Side-chain choices for a minibinder against phosphoribosylglycinamide formyltransferase

This site on phosphoribosylglycinamide formyltransferase from Actinomycetota mixes aromatic and aliphatic side chains with charged ones, spread over strands and loops. The chemical problem is to cover the greasy surfaces while leaving nearby polar groups with either water or a suitable partner.

Target sequence: MAFTAKQRASMLDTMRAIALALPEATEELTWGEHINFRVRKKIFCFPGDGDELTVKADPEERVALLGDPRVSPAPYLARGGWVRVQLTSPVDWDEVRELIHTSYRLIAPKKLAAQVE

Starting minibinder, 81 residues: GPPSPLEVPKNSADRIRVARLLLAEAAVILAEPRLSPEKQEFADQIGSDISRFARVTLDPAAKAELRDLFERFEALLVYHD

Computed backbone of the complex, before any changes:
Amino acid sequence: MAFTAKQRASMLDTMRAIALALPEATEELTWGEHINFRVRKKIFCFPGDGDELTVKADPEERVALLGDPRVSPAPYLARGGWVRVQLTSPVDWDEVRELIHTSYRLIAPKKLAAQVE
Amino acid sequence: GPPSPLEVPKNSADRIRVARLLLAEAAVILAEPRLSPEKQEFADQIGSDISRFARVTLDPAAKAELRDLFERFEALLVYHD
Repeated sequence: MAFTAKQRASMLDTMRAIALALPEATEELTWGEHINFRVRKKIFCFPGDGDELTVKADPEERVALLGDPRVSPAPYLARGGWVRVQLTSPVDWDEVRELIHTSYRLIAPKKLAAQVE
Repeated sequence: GPPSPLEVPKNSADRIRVARLLLAEAAVILAEPRLSPEKQEFADQIGSDISRFARVTLDPAAKAELRDLFERFEALLVYHD
């Protein structure tokens, strides 16, 4: 089912809470509707409007992730290992957290990544 | 403060044409190894303009084309960083 604008805003706040709890993570708001989360200037997550998530996937798990019909290669970023995940009701927030954490660990300097489970 | 948003062209064909030019300019700006804060703000405004063109466009084919151009802008951000 489609999420309402209010539901998507709440989902975005949840993703924000997850991402910004990571060491040195920052939120960048570009003009308009573009939010991204960065560590040391590198983007690790695009949360979209709250009902989708674009992240770098673990290379060893990427093929399995793409077997899920909610997951597709990220447009123009697939060569870099990025996937787009459609969020559906009910949202599995443990799964979202792991996807965000994995992307962070792949992109952050090793010392910071080692602090994240 | 932030640069002023571009006025949205009145028809979908012009929105697509302008968005393509903006994307080409963003590609040049974001190819620089070090980006001044002013150029970063300009590149960010390009993304915002393309996103806004897509949002206000009702024709499904034109909207899809503008969304594709915005996704290409997002990729420029990833590969620049």

All structures and binding effects described here come from computational prediction, not from laboratory measurement. At the start, the binder's second helix lies against target Trp31, and its third runs across target Phe46, Tyr76, Leu77 and Trp82. Each mutant makes one substitution in the binder and is compared with the best design so far.

In silico, aspartate 44 to alanine should leave affinity about unchanged. Both side chains rest against target Thr30 from the second helix, so the carboxylate seems to add little in this design. Asp44 stays.

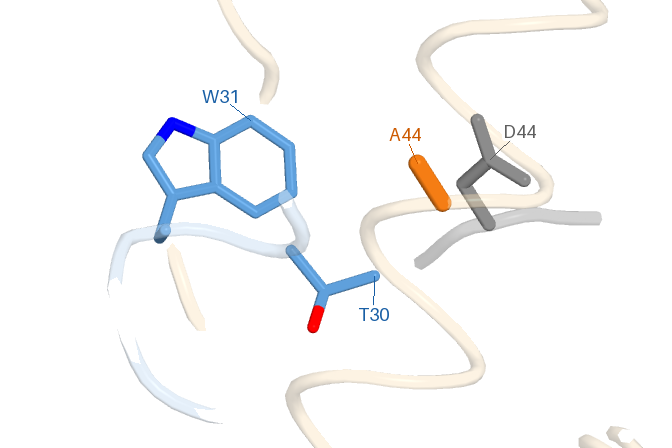
Aspartate 44 to alanine beside target Thr30 and Trp31, with the old side chain gray, the new one orange and target residues blue. Only one of the repeated predictions is pictured each time, with dashes for its possible hydrogen bonds; some don't hold up in repeat predictions, and the text doesn't count them.

As a variant of the starting design, aspartate 44 to histidine is predicted to bind about equally well. It trades contact with target Thr30 for a hydrogen bond to target Glu28, apparently an even exchange, and is not kept.

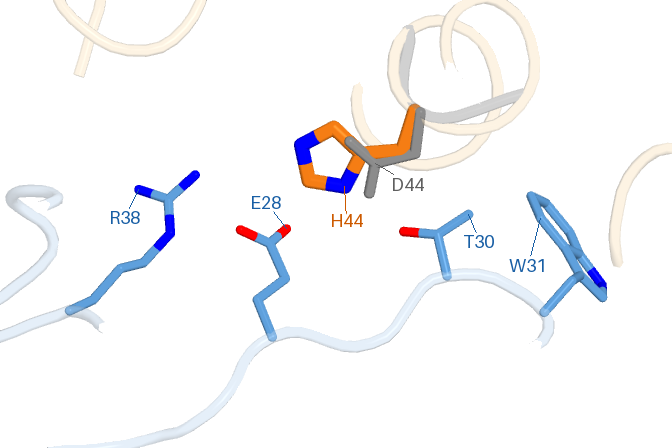
Aspartate 44 to histidine, with target Glu28, Thr30, Trp31 and Arg38.

Checked in silico, aspartate 81 to glutamine looks like an upgrade. At the binder's C-terminus, aspartate only grazes target Lys41 and Lys42. Glutamine settles against target Lys42 and Ile43 and hydrogen bonds to the Ile43 backbone. The longer, neutral amide probably gains enough there to outweigh two lost contacts, binder Glu71 with target Pro75 and binder Tyr79 with target Leu77. Gln81 is carried forward.

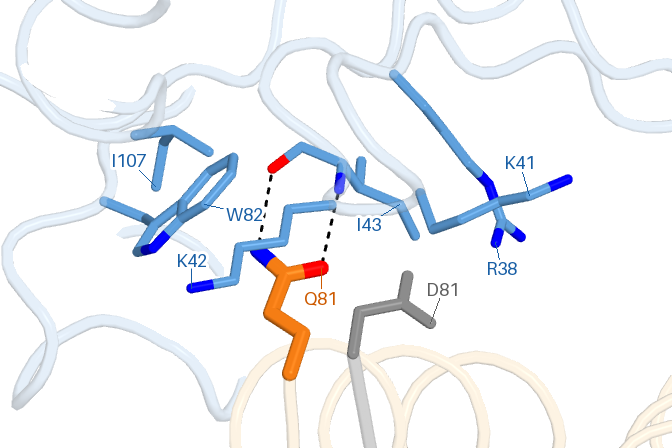
Aspartate 81 to glutamine, with target Lys41, Lys42 and Ile43.

With glutamate 74 to arginine in place, predicted binding rises. This third-helix position keeps its contact with target Phe46 and now reaches target Trp31 too. Elsewhere, binder Asp44 gains a hydrogen bond to target Trp31, and binder Ser51 one to target His34. The added packing and bonds plausibly outweigh having a positive charge near target Arg84. Arg74 joins Gln81 in the best design so far.

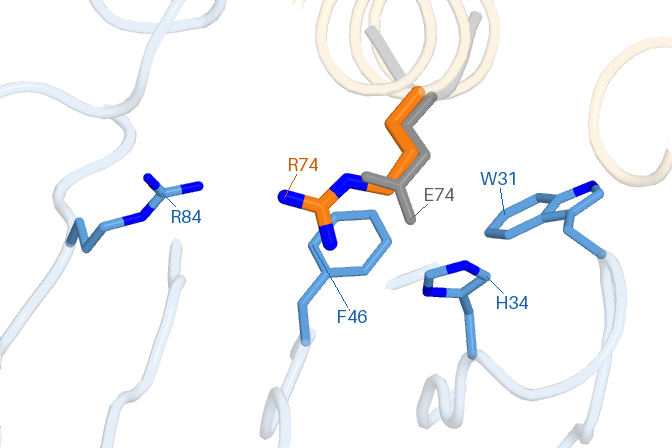
Glutamate 74 to arginine, with target Trp31, His34, Phe46 and Arg84.

By computation, glycine 47 to valine should lower affinity sharply. Glycine, in the second helix, just brushes target Trp31. Valine finds no stable contact, and binder Arg74 loses its hold on that tryptophan. The likely explanation is that glycine leaves room the indole ring needs, and Gly47 stays.

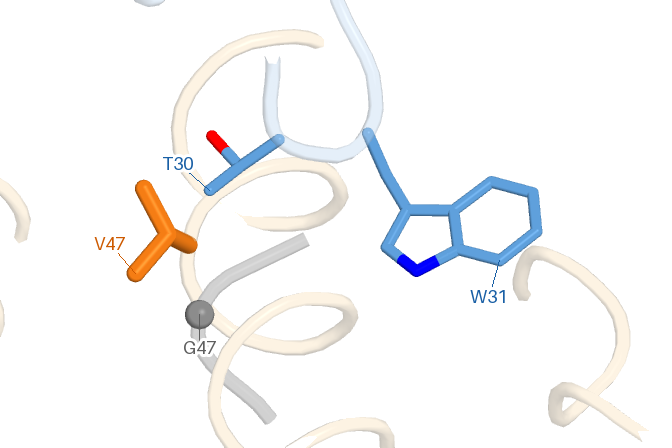
Glycine 47 to valine, with target Thr30 and Trp31.

Relative to the best design so far, aspartate 44 to leucine gives a weaker predicted binder. Aspartate now hydrogen bonds to target Trp31, whereas leucine can only lean on it. Hydrophobic contact seems a poor replacement for that bond.

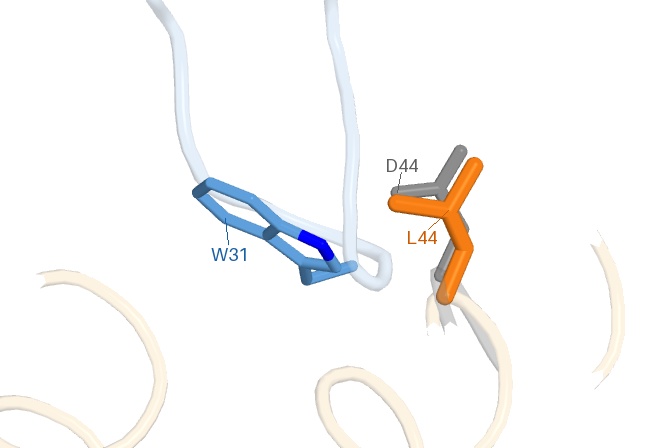
Aspartate 44 to leucine, with target Trp31.

When modelled, aspartate 68 to tryptophan looks like a downgrade. In the third helix, aspartate both touches and hydrogen bonds to target Tyr76. Tryptophan spreads over target Pro75 and Tyr76 but gives up the bond, which suggests that the small acceptor is worth more than the extra surface.

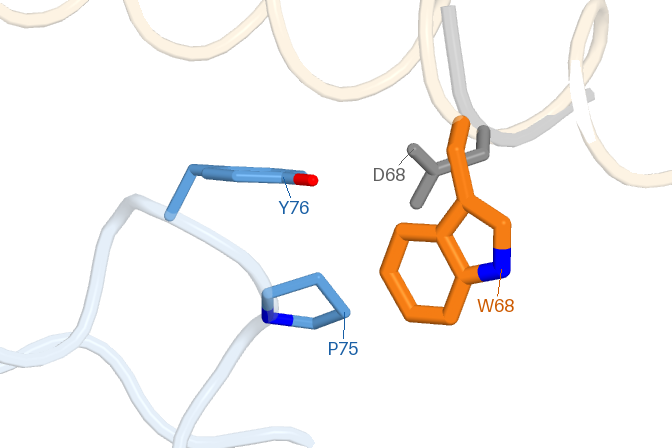
Aspartate 68 to tryptophan, with target Pro75 and Tyr76.

With phenylalanine 73 changed to leucine, computed binding falls. Either residue contacts target Trp31 from the third helix, but the mutant loses the hydrogen bond from binder Asp44. The phenyl ring may help hold the indole where that bond can form.

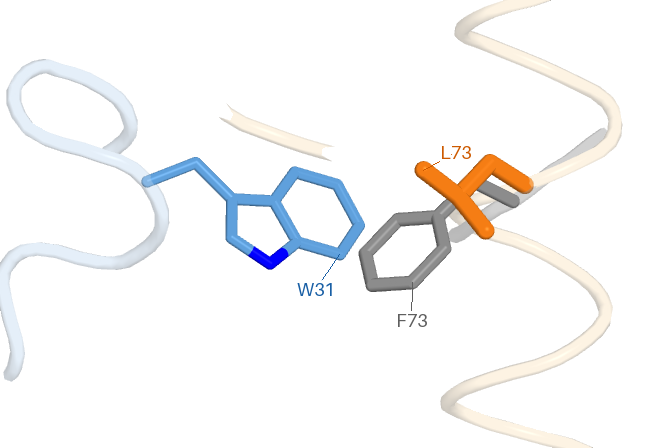
Phenylalanine 73 to leucine, with target Trp31.

In silico, aspartate 44 to valine should reduce affinity. Like leucine, valine touches target Trp31 without hydrogen bonding to it. Two nonpolar side chains of different size both fall short, pointing to the missing polar group as the cause.

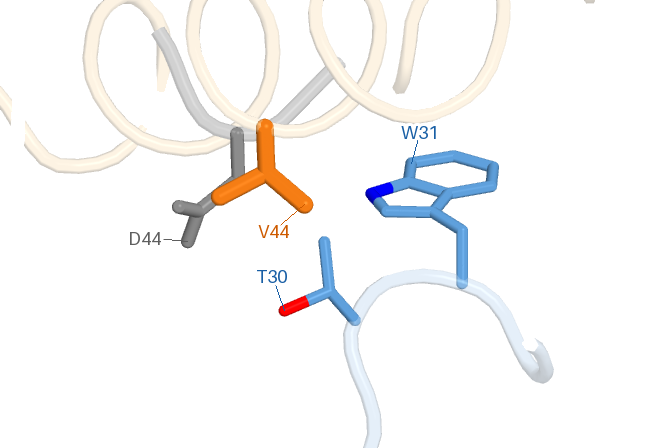
Aspartate 44 to valine, with target Thr30 and Trp31.

As a variant of the best design so far, glutamine 81 to glutamate is predicted to be a far weaker binder. Glutamate hardly reaches target Lys42 and loses both the packing and the backbone bond at target Ile43, while binder Asp44 loses its bond to target Trp31. Binder Tyr79 gains backbone hydrogen bonds to target Leu77 and Gly80, but these do not compensate. Since the two side chains are nearly the same shape, the amide's neutrality or its ability to donate a hydrogen bond probably matters, even with lysines nearby.

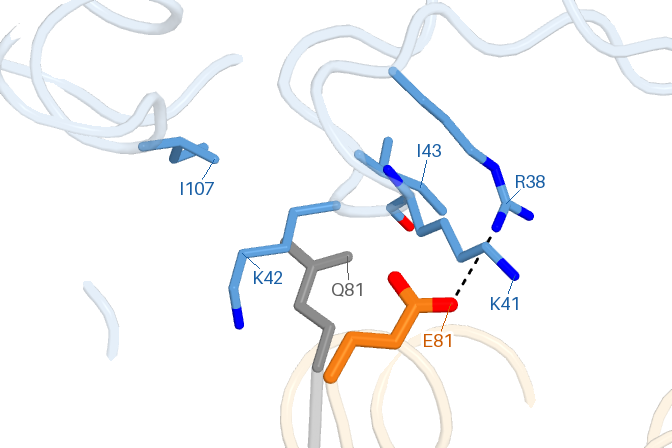
Glutamine 81 to glutamate, with target Lys41, Lys42 and Ile43.

Checked computationally, alanine 75 to tyrosine looks like a step down. Both residues sit against target Tyr76 and Leu77 from the third helix, so the contacts do not explain the loss. The ring may simply be too bulky for a spot that a methyl group fills.

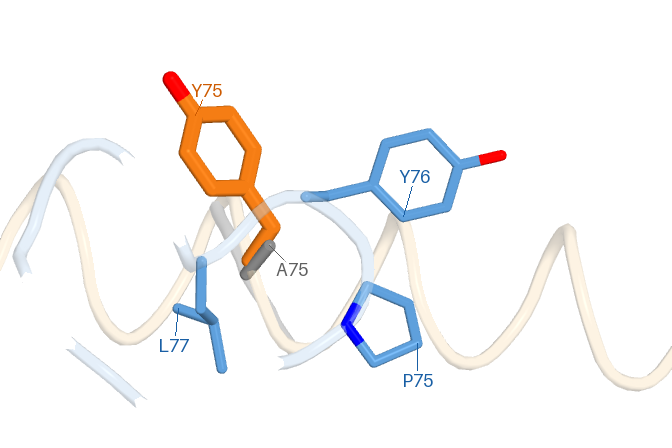
Alanine 75 to tyrosine, with target Pro75, Tyr76 and Leu77.

With phenylalanine 73 to tryptophan in place, modelled binding drops. The larger ring leaves target Trp31 and only skims Thr30. Binder Asp44 loses its bond to Trp31, and binder Phe70 and Arg55 lose packing against target Trp31 and Glu33 respectively, though binder Arg74 gains a hydrogen bond to target Thr54. Being aromatic is apparently not enough at this position.

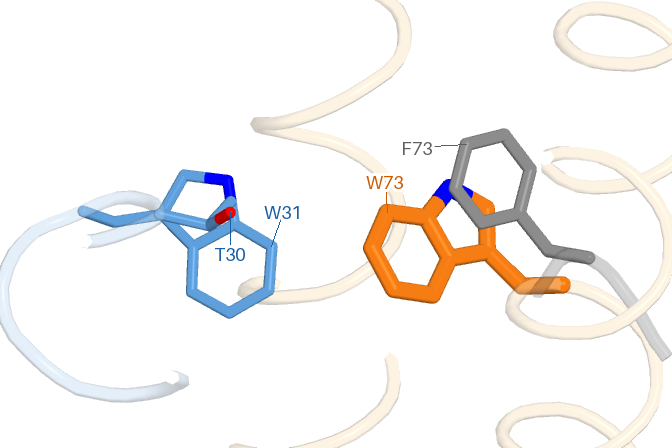
Phenylalanine 73 to tryptophan, with target Thr30 and Trp31.

According to the prediction, glutamine 81 to phenylalanine should cost a great deal of affinity. The ring lies along target Lys41 and Lys42 but abandons Ile43 and its backbone. New contacts from binder Tyr79 to target Leu77 and Gly80 again fail to make up the difference, which supports a role for the amide's hydrogen bond.

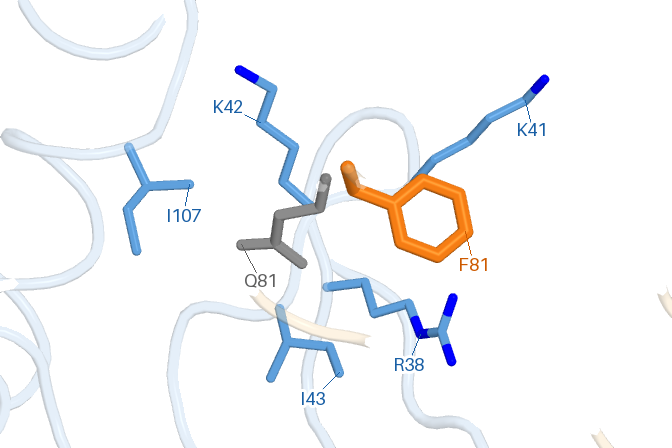
Glutamine 81 to phenylalanine, with target Lys41, Lys42 and Ile43.

Against the best design so far, which still carries just Arg74 and Gln81 as substitutions, binder leucine 77 to valine is predicted to bind far more strongly. Leucine touches target Trp31 and Ile43 from the third helix. Valine touches only Trp31, and binder Asp44 now packs against that tryptophan as well as bonding to it. The shorter side chain may let the surfaces seat better, although the contacts alone do not account for so large a gain. Val77 is carried forward.

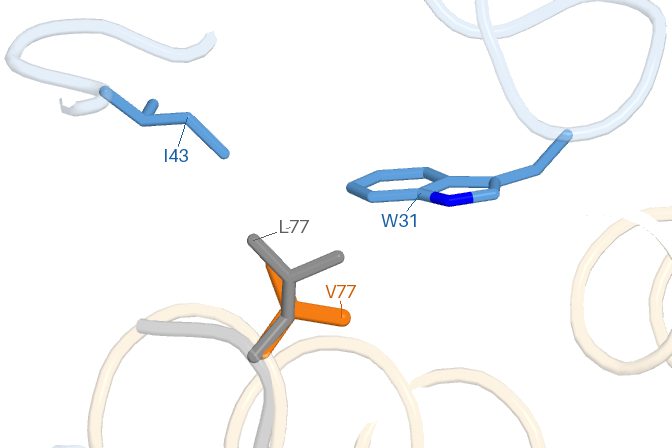
Binder leucine 77 to valine, with target Trp31 and Ile43.

Checked in silico, arginine 74 to isoleucine looks like a wash. Isoleucine keeps the contacts with target Trp31 and Phe46 and removes the like charge beside target Arg84. This suggests that arginine's advantage over glutamate lies in touching both rings and does not require a positive charge. Arg74 stays.

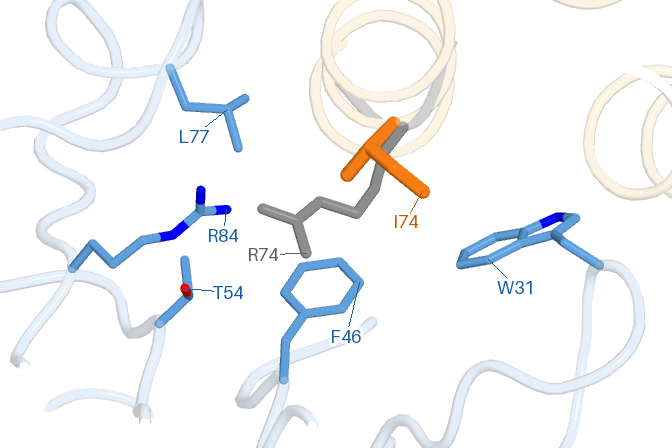
Arginine 74 to isoleucine, with target Trp31, Phe46 and Arg84.

With phenylalanine 73 changed to aspartate, predicted binding falls steeply. Aspartate loses target Trp31 and finds no lasting partner, and the binder adopts a different pose. A short, charged side chain presumably cannot supply the nonpolar face that helps orient the helix.

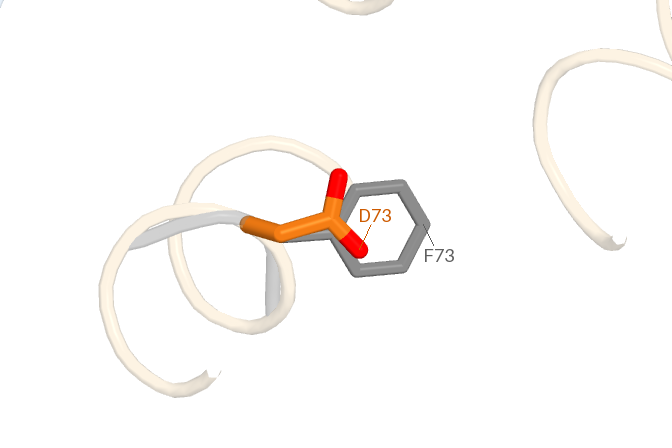
Phenylalanine 73 to aspartate, with the old binder laid onto the new pose and no target residue near enough to draw.

In silico, aspartate 44 to alanine, made now in the Val77 design, should lower affinity. Aspartate both bonds to and packs against target Trp31, which alanine scarcely reaches. The same substitution is neutral in the starting design, where Asp44 lacks these contacts, so a residue's value appears to depend on the rest of the interface. Asp44 stays.

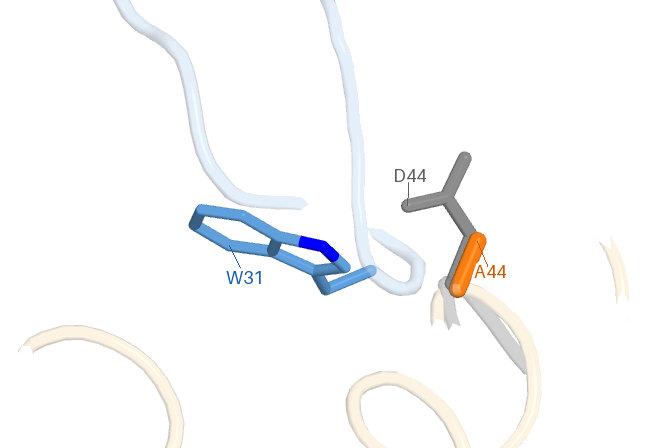
Aspartate 44 to alanine, with target Trp31.

The best design overall combines glutamate 74 to arginine, leucine 77 to valine and aspartate 81 to glutamine. It ranks far above the start in predicted binding, and its interface is modelled with confidence.

Final sequence: GPPSPLEVPKNSADRIRVARLLLAEAAVILAEPRLSPEKQEFADQIGSDISRFARVTLDPAAKAELRDLFERFRALVVYHQ

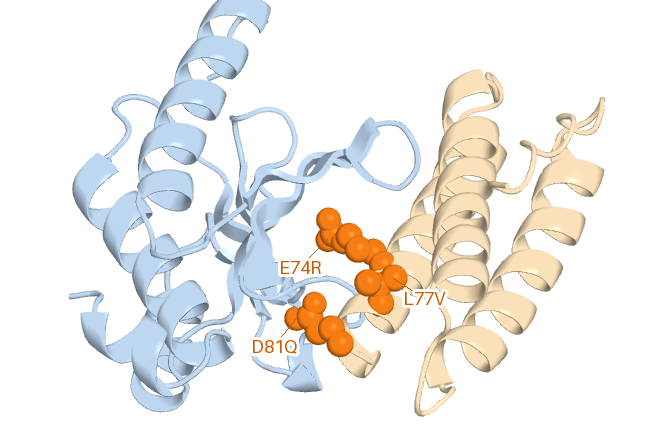
The whole final complex, with the target pale blue, the binder pale orange and the side chains that differ from the start as orange spheres.

The predictions favor, above all, a close fit around target Trp31. On the binder, that means a hydrogen-bonding aspartate at 44, glycine at 47, phenylalanine at 73, a compact valine at 77, and a side chain at 74, arginine or isoleucine, that spans target Trp31 and Phe46. Beside target Tyr76 they favor aspartate at 68 and a small alanine at 75, and at 81 they favor a neutral amide that bonds to the backbone of target Ile43. Binder Val78 on the target's hydrophobic patch and the salt bridges from binder Arg55 and Glu71 to target Glu33 and Arg84 also form part of the modelled interface, though no mutant tests them.

The predictions argue against adding bulk at binder positions 47 and 75, changing the ring at 73, placing an acid at 81, or trading the hydrogen bonds at 44, 68 and 81 for hydrophobic contact.